# Reading a minibinder's interface with a dienelactone hydrolase domain-containing protein

The starting design is a 64-residue minibinder that lays its second strand alongside a strand of its target, a dienelactone hydrolase domain-containing protein. The structures and binding effects described here may be plausible, but all are computed and none is measured.

Target sequence: MPTFWENIIVDGSEMQVYSSLPSGDGEFPAVVIAHPASGVSDFTQSIADKRAESGYVAVAMDLFHRVTPDMVSDGTPRNSYLDDSQIIQDVDATLSWMQSFPTIDSDRIGITGFCMGGRIAWLAAASMDAFKVVIPY

Starting binder: RMLWVLEITISEEGVDYVQPIGIADPTPELIRAVLRDVLEEYGDDDAPDAEVILRLEREEVPPQ

The binder's Gly22 and Ala24 form backbone hydrogen bonds with the backbone of target Val134 and Lys132. Its first helix rests Leu30, Val34 and Val38 against target Val133 and Ile135, while its Glu41 forms a salt bridge with target Arg51. Binder Pro20 and Val61 meet target Trp122, and binder Arg1 lies against target Asp129.

Each round compares a variant with the baseline, meaning the best design so far.

## The paired strand and the neighbouring helix

Does changing Gly22 to Gln strengthen the binder's hold on the target? No, predicted binding gets far weaker. Glycine pairs with target Val134 through its backbone, and with glutamine the binder has no reliably modelled position. A long polar side chain may be a poor match for the nonpolar surroundings of target Val134 and Trp122.

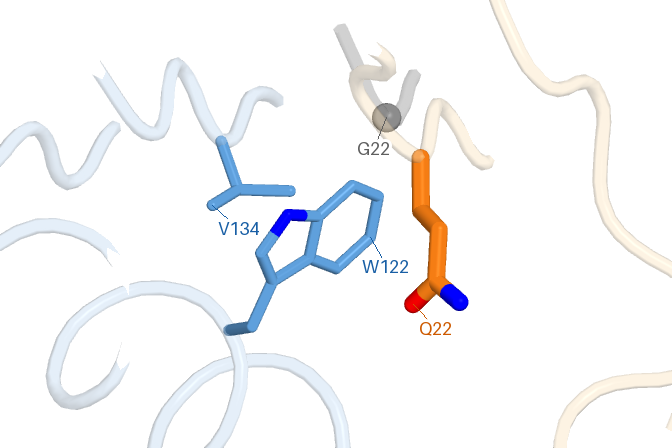
Gly22 to Gln near target Trp122 and Val134, overlaid on the earlier pose, with the old side chain gray, the new one orange and target residues blue. Each close-up shows one of several predicted models, with close polar atoms joined by dashes; a bond that most other predictions lack is treated as absent in the text.

Is Gln19 to Ile, on the same strand, expected to enhance or reduce affinity? It is expected to reduce it. The glutamine hydrogen-bonds to the backbone of target Pro136 and leans on target Tyr137, whereas the variant's placement is uncertain. Isoleucine's side chain cannot form that bond, which may account for the loss.

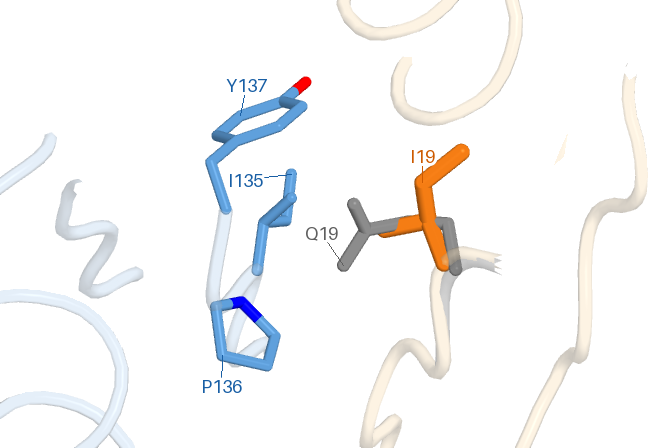
Gln19 to Ile beside target Ile135, Pro136 and Tyr137.

Is the combination of Arg1 to Asn and Pro20 to Leu harmful or helpful? Very harmful, by the prediction. Arg1, on the first strand, had rested against target Asp129 and Pro20 against target Trp122, and no convincing complex emerges after the change. Losing a positive charge beside an aspartate could matter, but the two substitutions cannot be judged separately.

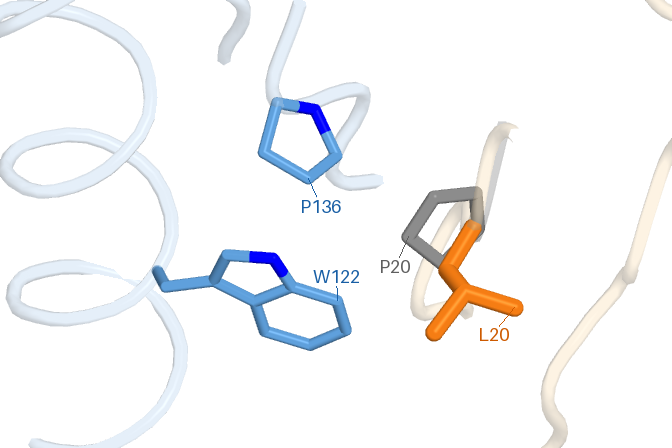
Pro20 to Leu near target Trp122 and Pro136, overlaid on the earlier pose.

Suppose you are deciding whether to order the Val38 to Arg variant. Would it bind better or worse than the baseline? Much worse; predicted binding drops sharply. This helix valine sits against target Ile135, and the arginine variant cannot be placed with confidence. A long, charged side chain probably suits this nonpolar contact badly. The starting design remains the baseline.

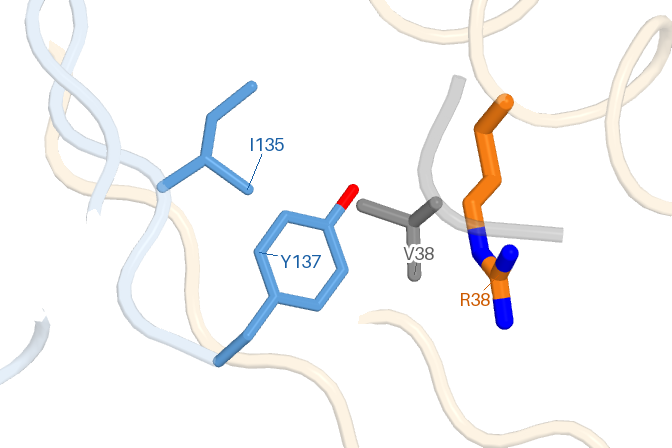
Val38 to Arg beside target Ile135 and Tyr137.

## The binder's two ends

Does Pro63 to Trp, in the binder's tail, strengthen binding? No, predicted binding stays about the same. Proline only grazes target Ala126, while tryptophan spreads across target Trp122, Leu123 and Ala126. Covering more of this nonpolar helix brings no evident benefit, and proline stays.

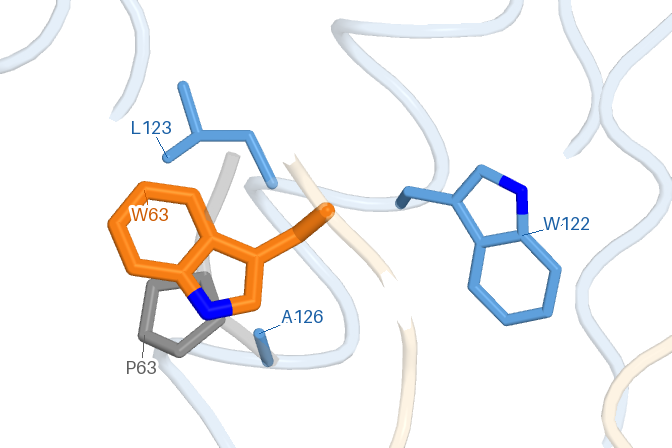
Pro63 to Trp near target Trp122, Leu123 and Ala126, with the old binder overlaid on the new pose.

Should we expect Gln64 to Lys to enhance or reduce affinity? It is expected to do neither. The terminal glutamine just brushes target Leu123, and lysine finds no lasting partner, although binder Val61 gains contact with target Ala126. Exchanging one loosely engaged polar residue for another seems to matter little, and the substitution is not kept.

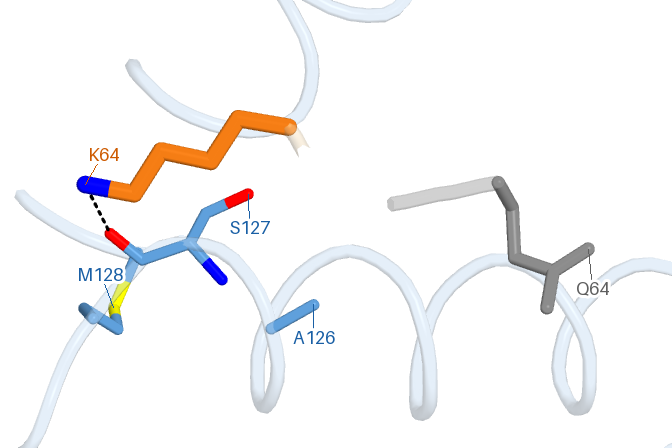
Gln64 to Lys near target Ala126, Ser127 and Met128, with the old binder overlaid on the new pose.

Is Pro62 to Lys harmful or helpful? Helpful, apparently: predicted binding improves. Proline skims target Ala126, and lysine makes only glancing contact with that residue and target Trp122. The larger changes lie elsewhere. Binder Val61 and Pro63 settle against target Ala126, and binder Arg1 gains a hydrogen bond to the backbone of target Asp129, while binder Pro20 leaves target Trp122. Removing a rigid proline may let its neighbours seat better. Lys62 joins the baseline.

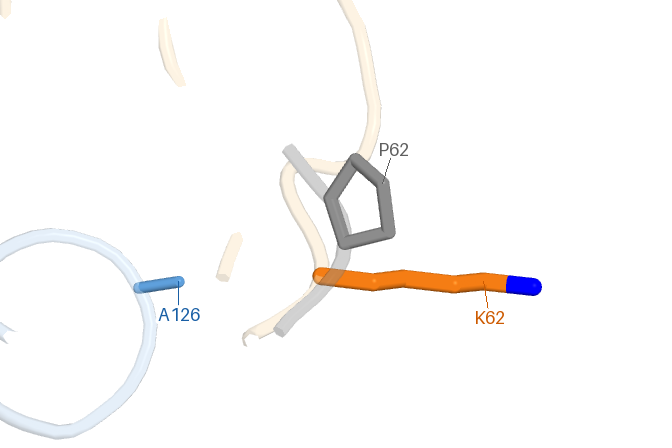
Pro62 to Lys beside target Ala126.

If you ordered a variant with Arg1 to Lys and Pro20 to Leu, would it bind better or worse than this baseline? Worse; computed binding drops. Arginine hydrogen-bonds to the target backbone at Ala125, Met128, Asp129 and Phe131. Lysine keeps the bonds to Ala125 and Met128, touches target Ala126 and forms a salt bridge with Asp129. Binder position 20 stays at the fringe of target Val134 and Pro136, and binder Leu30 loses contact with target Val133. Arginine's broad, branched tip may serve this site better than charge alone, though Leu20 could also be responsible.

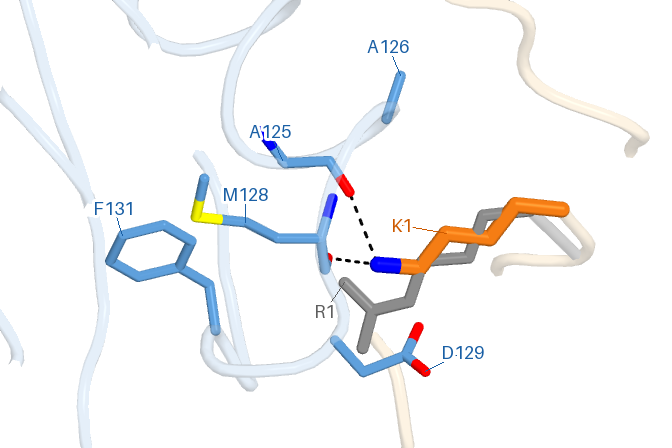
Arg1 to Lys among target Ala125, Ala126, Met128, Asp129 and Phe131.

## The middle of the paired strand

Do Gly22 to Trp and Ala24 to Glu together strengthen binding? No, it is predicted to get far weaker. The original residues pair with the backbone of target Val134 and Lys132, and the variant has no dependable docking arrangement. Tryptophan's bulk could disturb the pairing, but so could glutamate in the adjoining loop. Both are dropped.

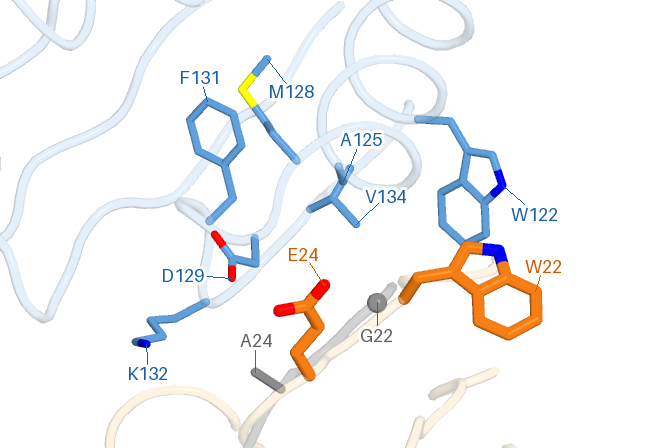
Gly22 to Trp and Ala24 to Glu near target Trp122, Lys132 and Val134, overlaid on the earlier pose.

Is Ile21 to Ala expected to be affinity-enhancing or affinity-reducing? On this baseline, it is expected to be strongly reducing. Isoleucine rests against target Ile135, and with alanine the binder's position becomes uncertain. Lost nonpolar contact is a tempting explanation, although one comparison speaks only for the sequence in which it is made.

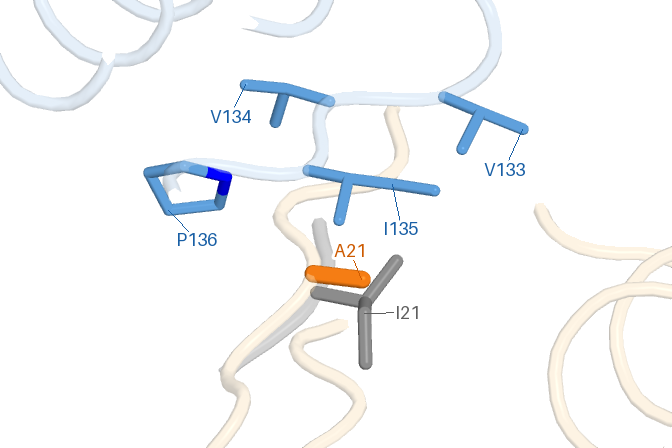
Ile21 to Ala beside target Val133 through Pro136, overlaid on the earlier pose.

## Outside the contact surface

Is Glu12 to His, on the first strand, harmful or helpful? Neither, according to the prediction. Neither side chain keeps in touch with the target, so removing the negative charge plausibly leaves the interface undisturbed. The baseline keeps Glu12.

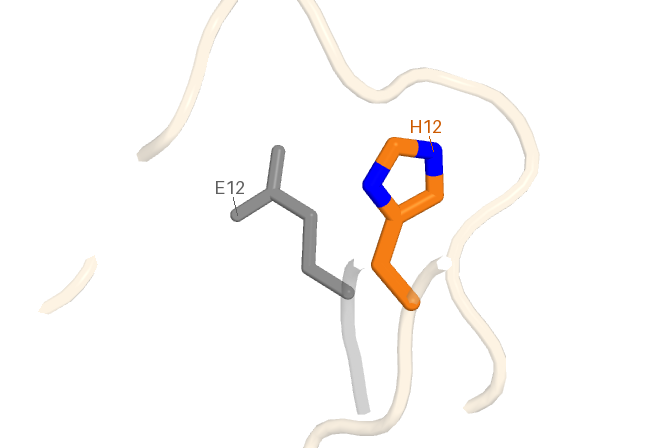
Glu12 to His, with no target residue close enough to draw.

Now imagine ordering Ser11 to Thr together with Asp44 to Leu. Would that bind better or worse than the baseline? Better; predicted binding improves. Neither position has a steady target contact before or after, so the contacts do not explain the gain. Threonine generally favors strands, where position 11 sits, and leucine removes a charge from a loop, but neither can be credited alone. Both are carried forward.

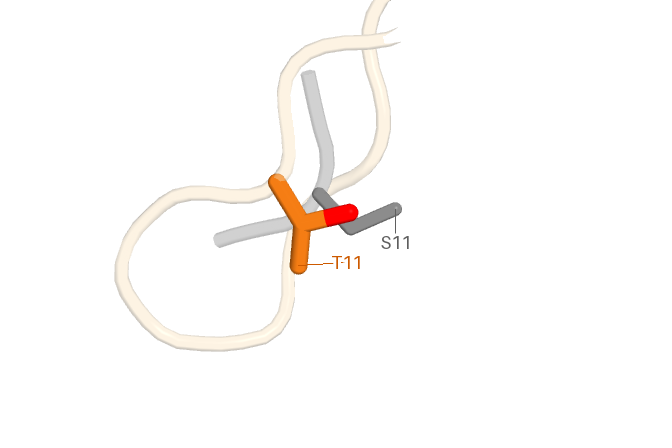
Ser11 to Thr, with no target residue near enough to show.

## Across the helix, tail and strand

Does Asp37 to Glu strengthen binding? No, modelled binding stays about the same. In this baseline the helix aspartate only brushes target Tyr56 and Tyr137, while the longer glutamate forms a salt bridge with target Arg51. The cost of taking charged groups out of water may offset their attraction. Asp37 stays.

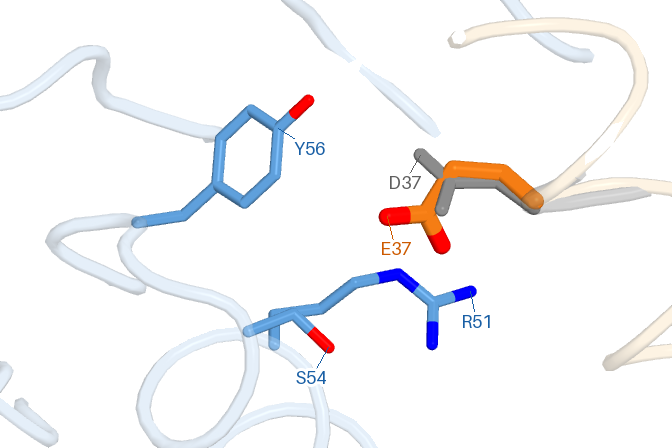
Asp37 to Glu near target Arg51, Ser54 and Tyr56.

On the present baseline, is Gln64 to Lys expected to enhance or reduce affinity? Again, it is expected to do neither. Glutamine here hydrogen-bonds to target Asp84. Lysine instead bonds through its backbone to target Arg119, and binder Pro63 gains contact with target Leu123. The tail seems to trade one arrangement for another of similar value, so the baseline is unchanged.

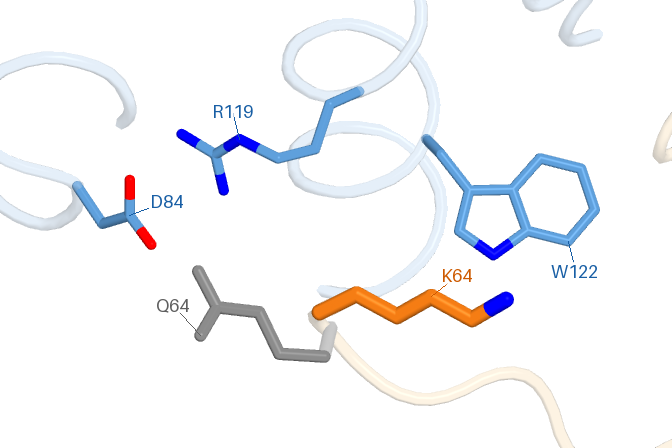
Gln64 to Lys near target Asp84, Arg119 and Trp122.

Is Ile23 to Asp harmful or helpful? Severely harmful, the prediction suggests. Isoleucine scarcely reaches target Lys132, yet the aspartate variant yields no trustworthy complex, so lost contact explains little. Position 23 lies between the binder's backbone-pairing Gly22 and Ala24, and a charged residue that is poor at forming strands may unsettle that stretch.

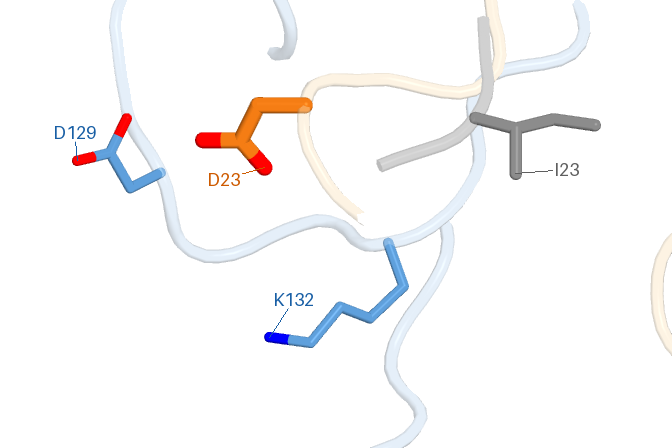
Ile23 to Asp near target Asp129 and Lys132, overlaid on the earlier pose.

Suppose you order Ile21 to Ala with Thr11 and Leu44 now in place. Would it bind better or worse than the baseline? Better; predicted binding improves. Where isoleucine pressed on target Ile135, alanine only skims that residue and target Trp122, Val134 and Pro136. Meanwhile, binder Gln19 gains contact with target Ile135, and binder Val34 with target Val133 and Ile135. The smaller side chain may let the strand and helix close around the target.

Ala21 joins the baseline. This variant differs from the earlier Ala21 variant only at positions 11 and 44, and the contacts do not show why those should reverse the result.

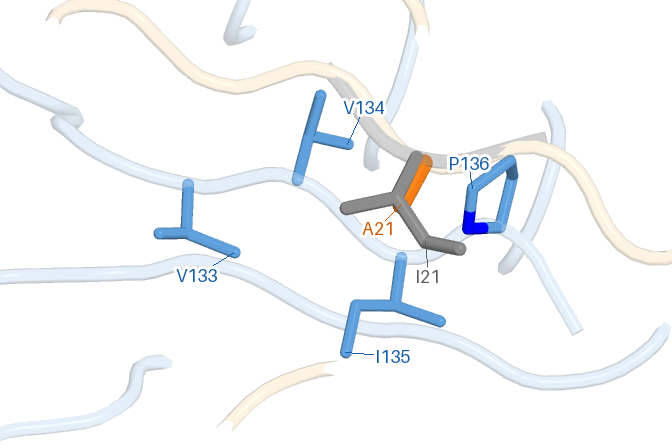
Ile21 to Ala beside target Val133, Val134, Ile135 and Pro136.

Do Gly22 to Ile and Asp37 to Tyr together strengthen binding? No, predicted binding is about the same. Ile22 preserves the backbone pairing with target Val134 and adds nonpolar contact with it and with target Trp122 and Ala125. Binder Asp37, which by now forms a salt bridge with target Arg51, touches target Ile135 and hydrogen-bonds to target Tyr137, gives way to a tyrosine that hydrogen-bonds to Arg51 and lies against it, Ile135 and target Tyr56.

Elsewhere, binder Val38, Glu40 and Lys62 gain contacts, while binder Arg1 and Val34 lose some. Gains and losses may cancel, and neither substitution is kept. Still, position 22 can evidently hold more than glycine, at least in this setting.

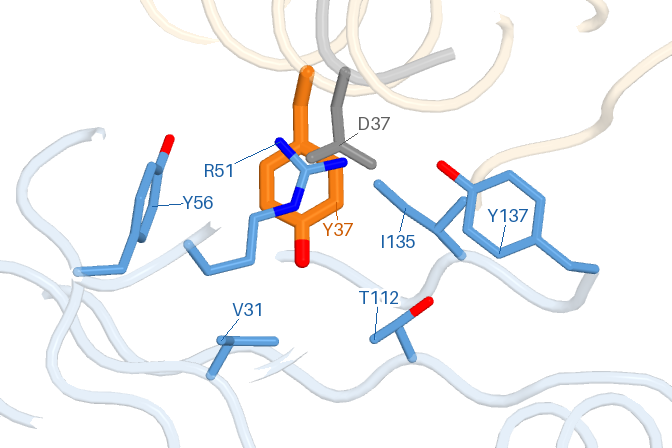
Asp37 to Tyr among target residues including Arg51, Tyr56, Ile135 and Tyr137.

Is Val38 to Lys expected to enhance or reduce affinity? It is expected to reduce it greatly. Valine lies against target Tyr137 and hydrogen-bonds to it through its own backbone. Lysine stretches along target Ile135 and Tyr137 and bonds to the backbone of target Pro136, while binder Gln19 loses its contacts with those same residues. Binder Pro20 regains target Trp122, apparently to little effect. Lysine seems to displace Gln19 and, like arginine before it, brings charge to a largely nonpolar site. Val38 stays.

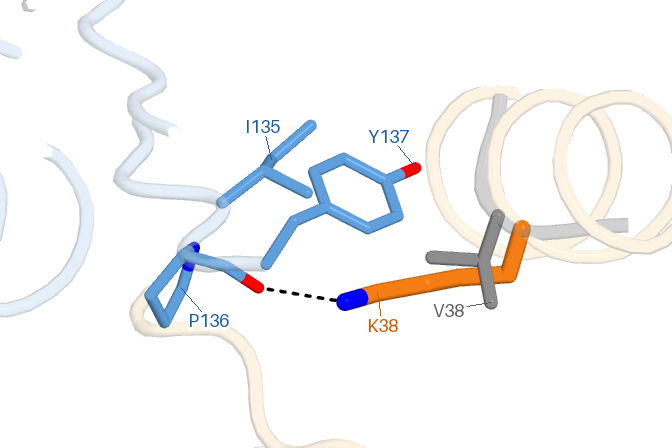
Val38 to Lys beside target Ile135, Pro136 and Tyr137.

## The interface as a whole

The best design carries Ser11 to Thr, Ile21 to Ala, Asp44 to Leu and Pro62 to Lys. It is predicted to bind far better than the start, and its interface is modelled with confidence.

Final binder: RMLWVLEITITEEGVDYVQPAGIADPTPELIRAVLRDVLEEYGLDDAPDAEVILRLEREEVKPQ

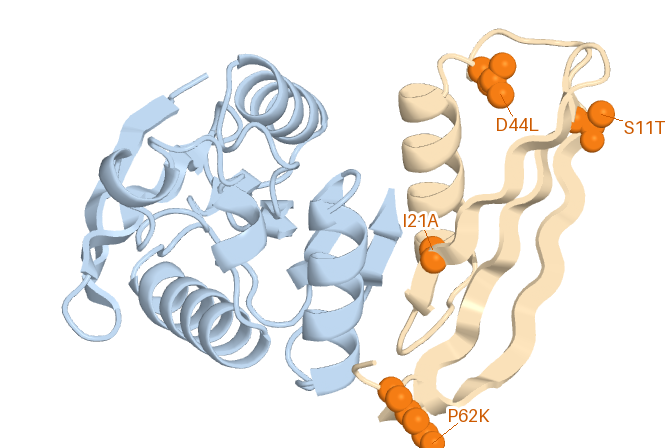
The whole final complex, with the target pale blue, the binder pale orange and side chains that differ from the start as orange spheres.

The predictions favor a binder strand whose positions 22 and 24 pair with the backbone of target Val134 and Lys132. Glycine and alanine serve there, with the strand-forming Ile23 between them. Polar anchors flank this pairing: Gln19 bonds to the backbone of target Pro136, and Arg1 to the target backbone around Asp129. On the binder's helix, the favored design sets nonpolar Leu30, Val34 and Val38 and aromatic Tyr42 over target Val133, Ile135 and Tyr137, with acidic Asp37 and Glu41 facing target Arg51. Binder Val61 and Pro63 cover the patch at target Trp122 and Ala126, with lysine preferred to proline between them. A small residue at position 21 is favored only once Thr11 and Leu44 are present.

The predictions argue against long positive side chains at binder position 38, aspartate at 23, glutamine at 22 and isoleucine at 19. They also disfavor Trp22 combined with Glu24, and Asn1 or Lys1 combined with Leu20. Extra bulk at 63 or positive charge at 64 earns no clear predicted gain.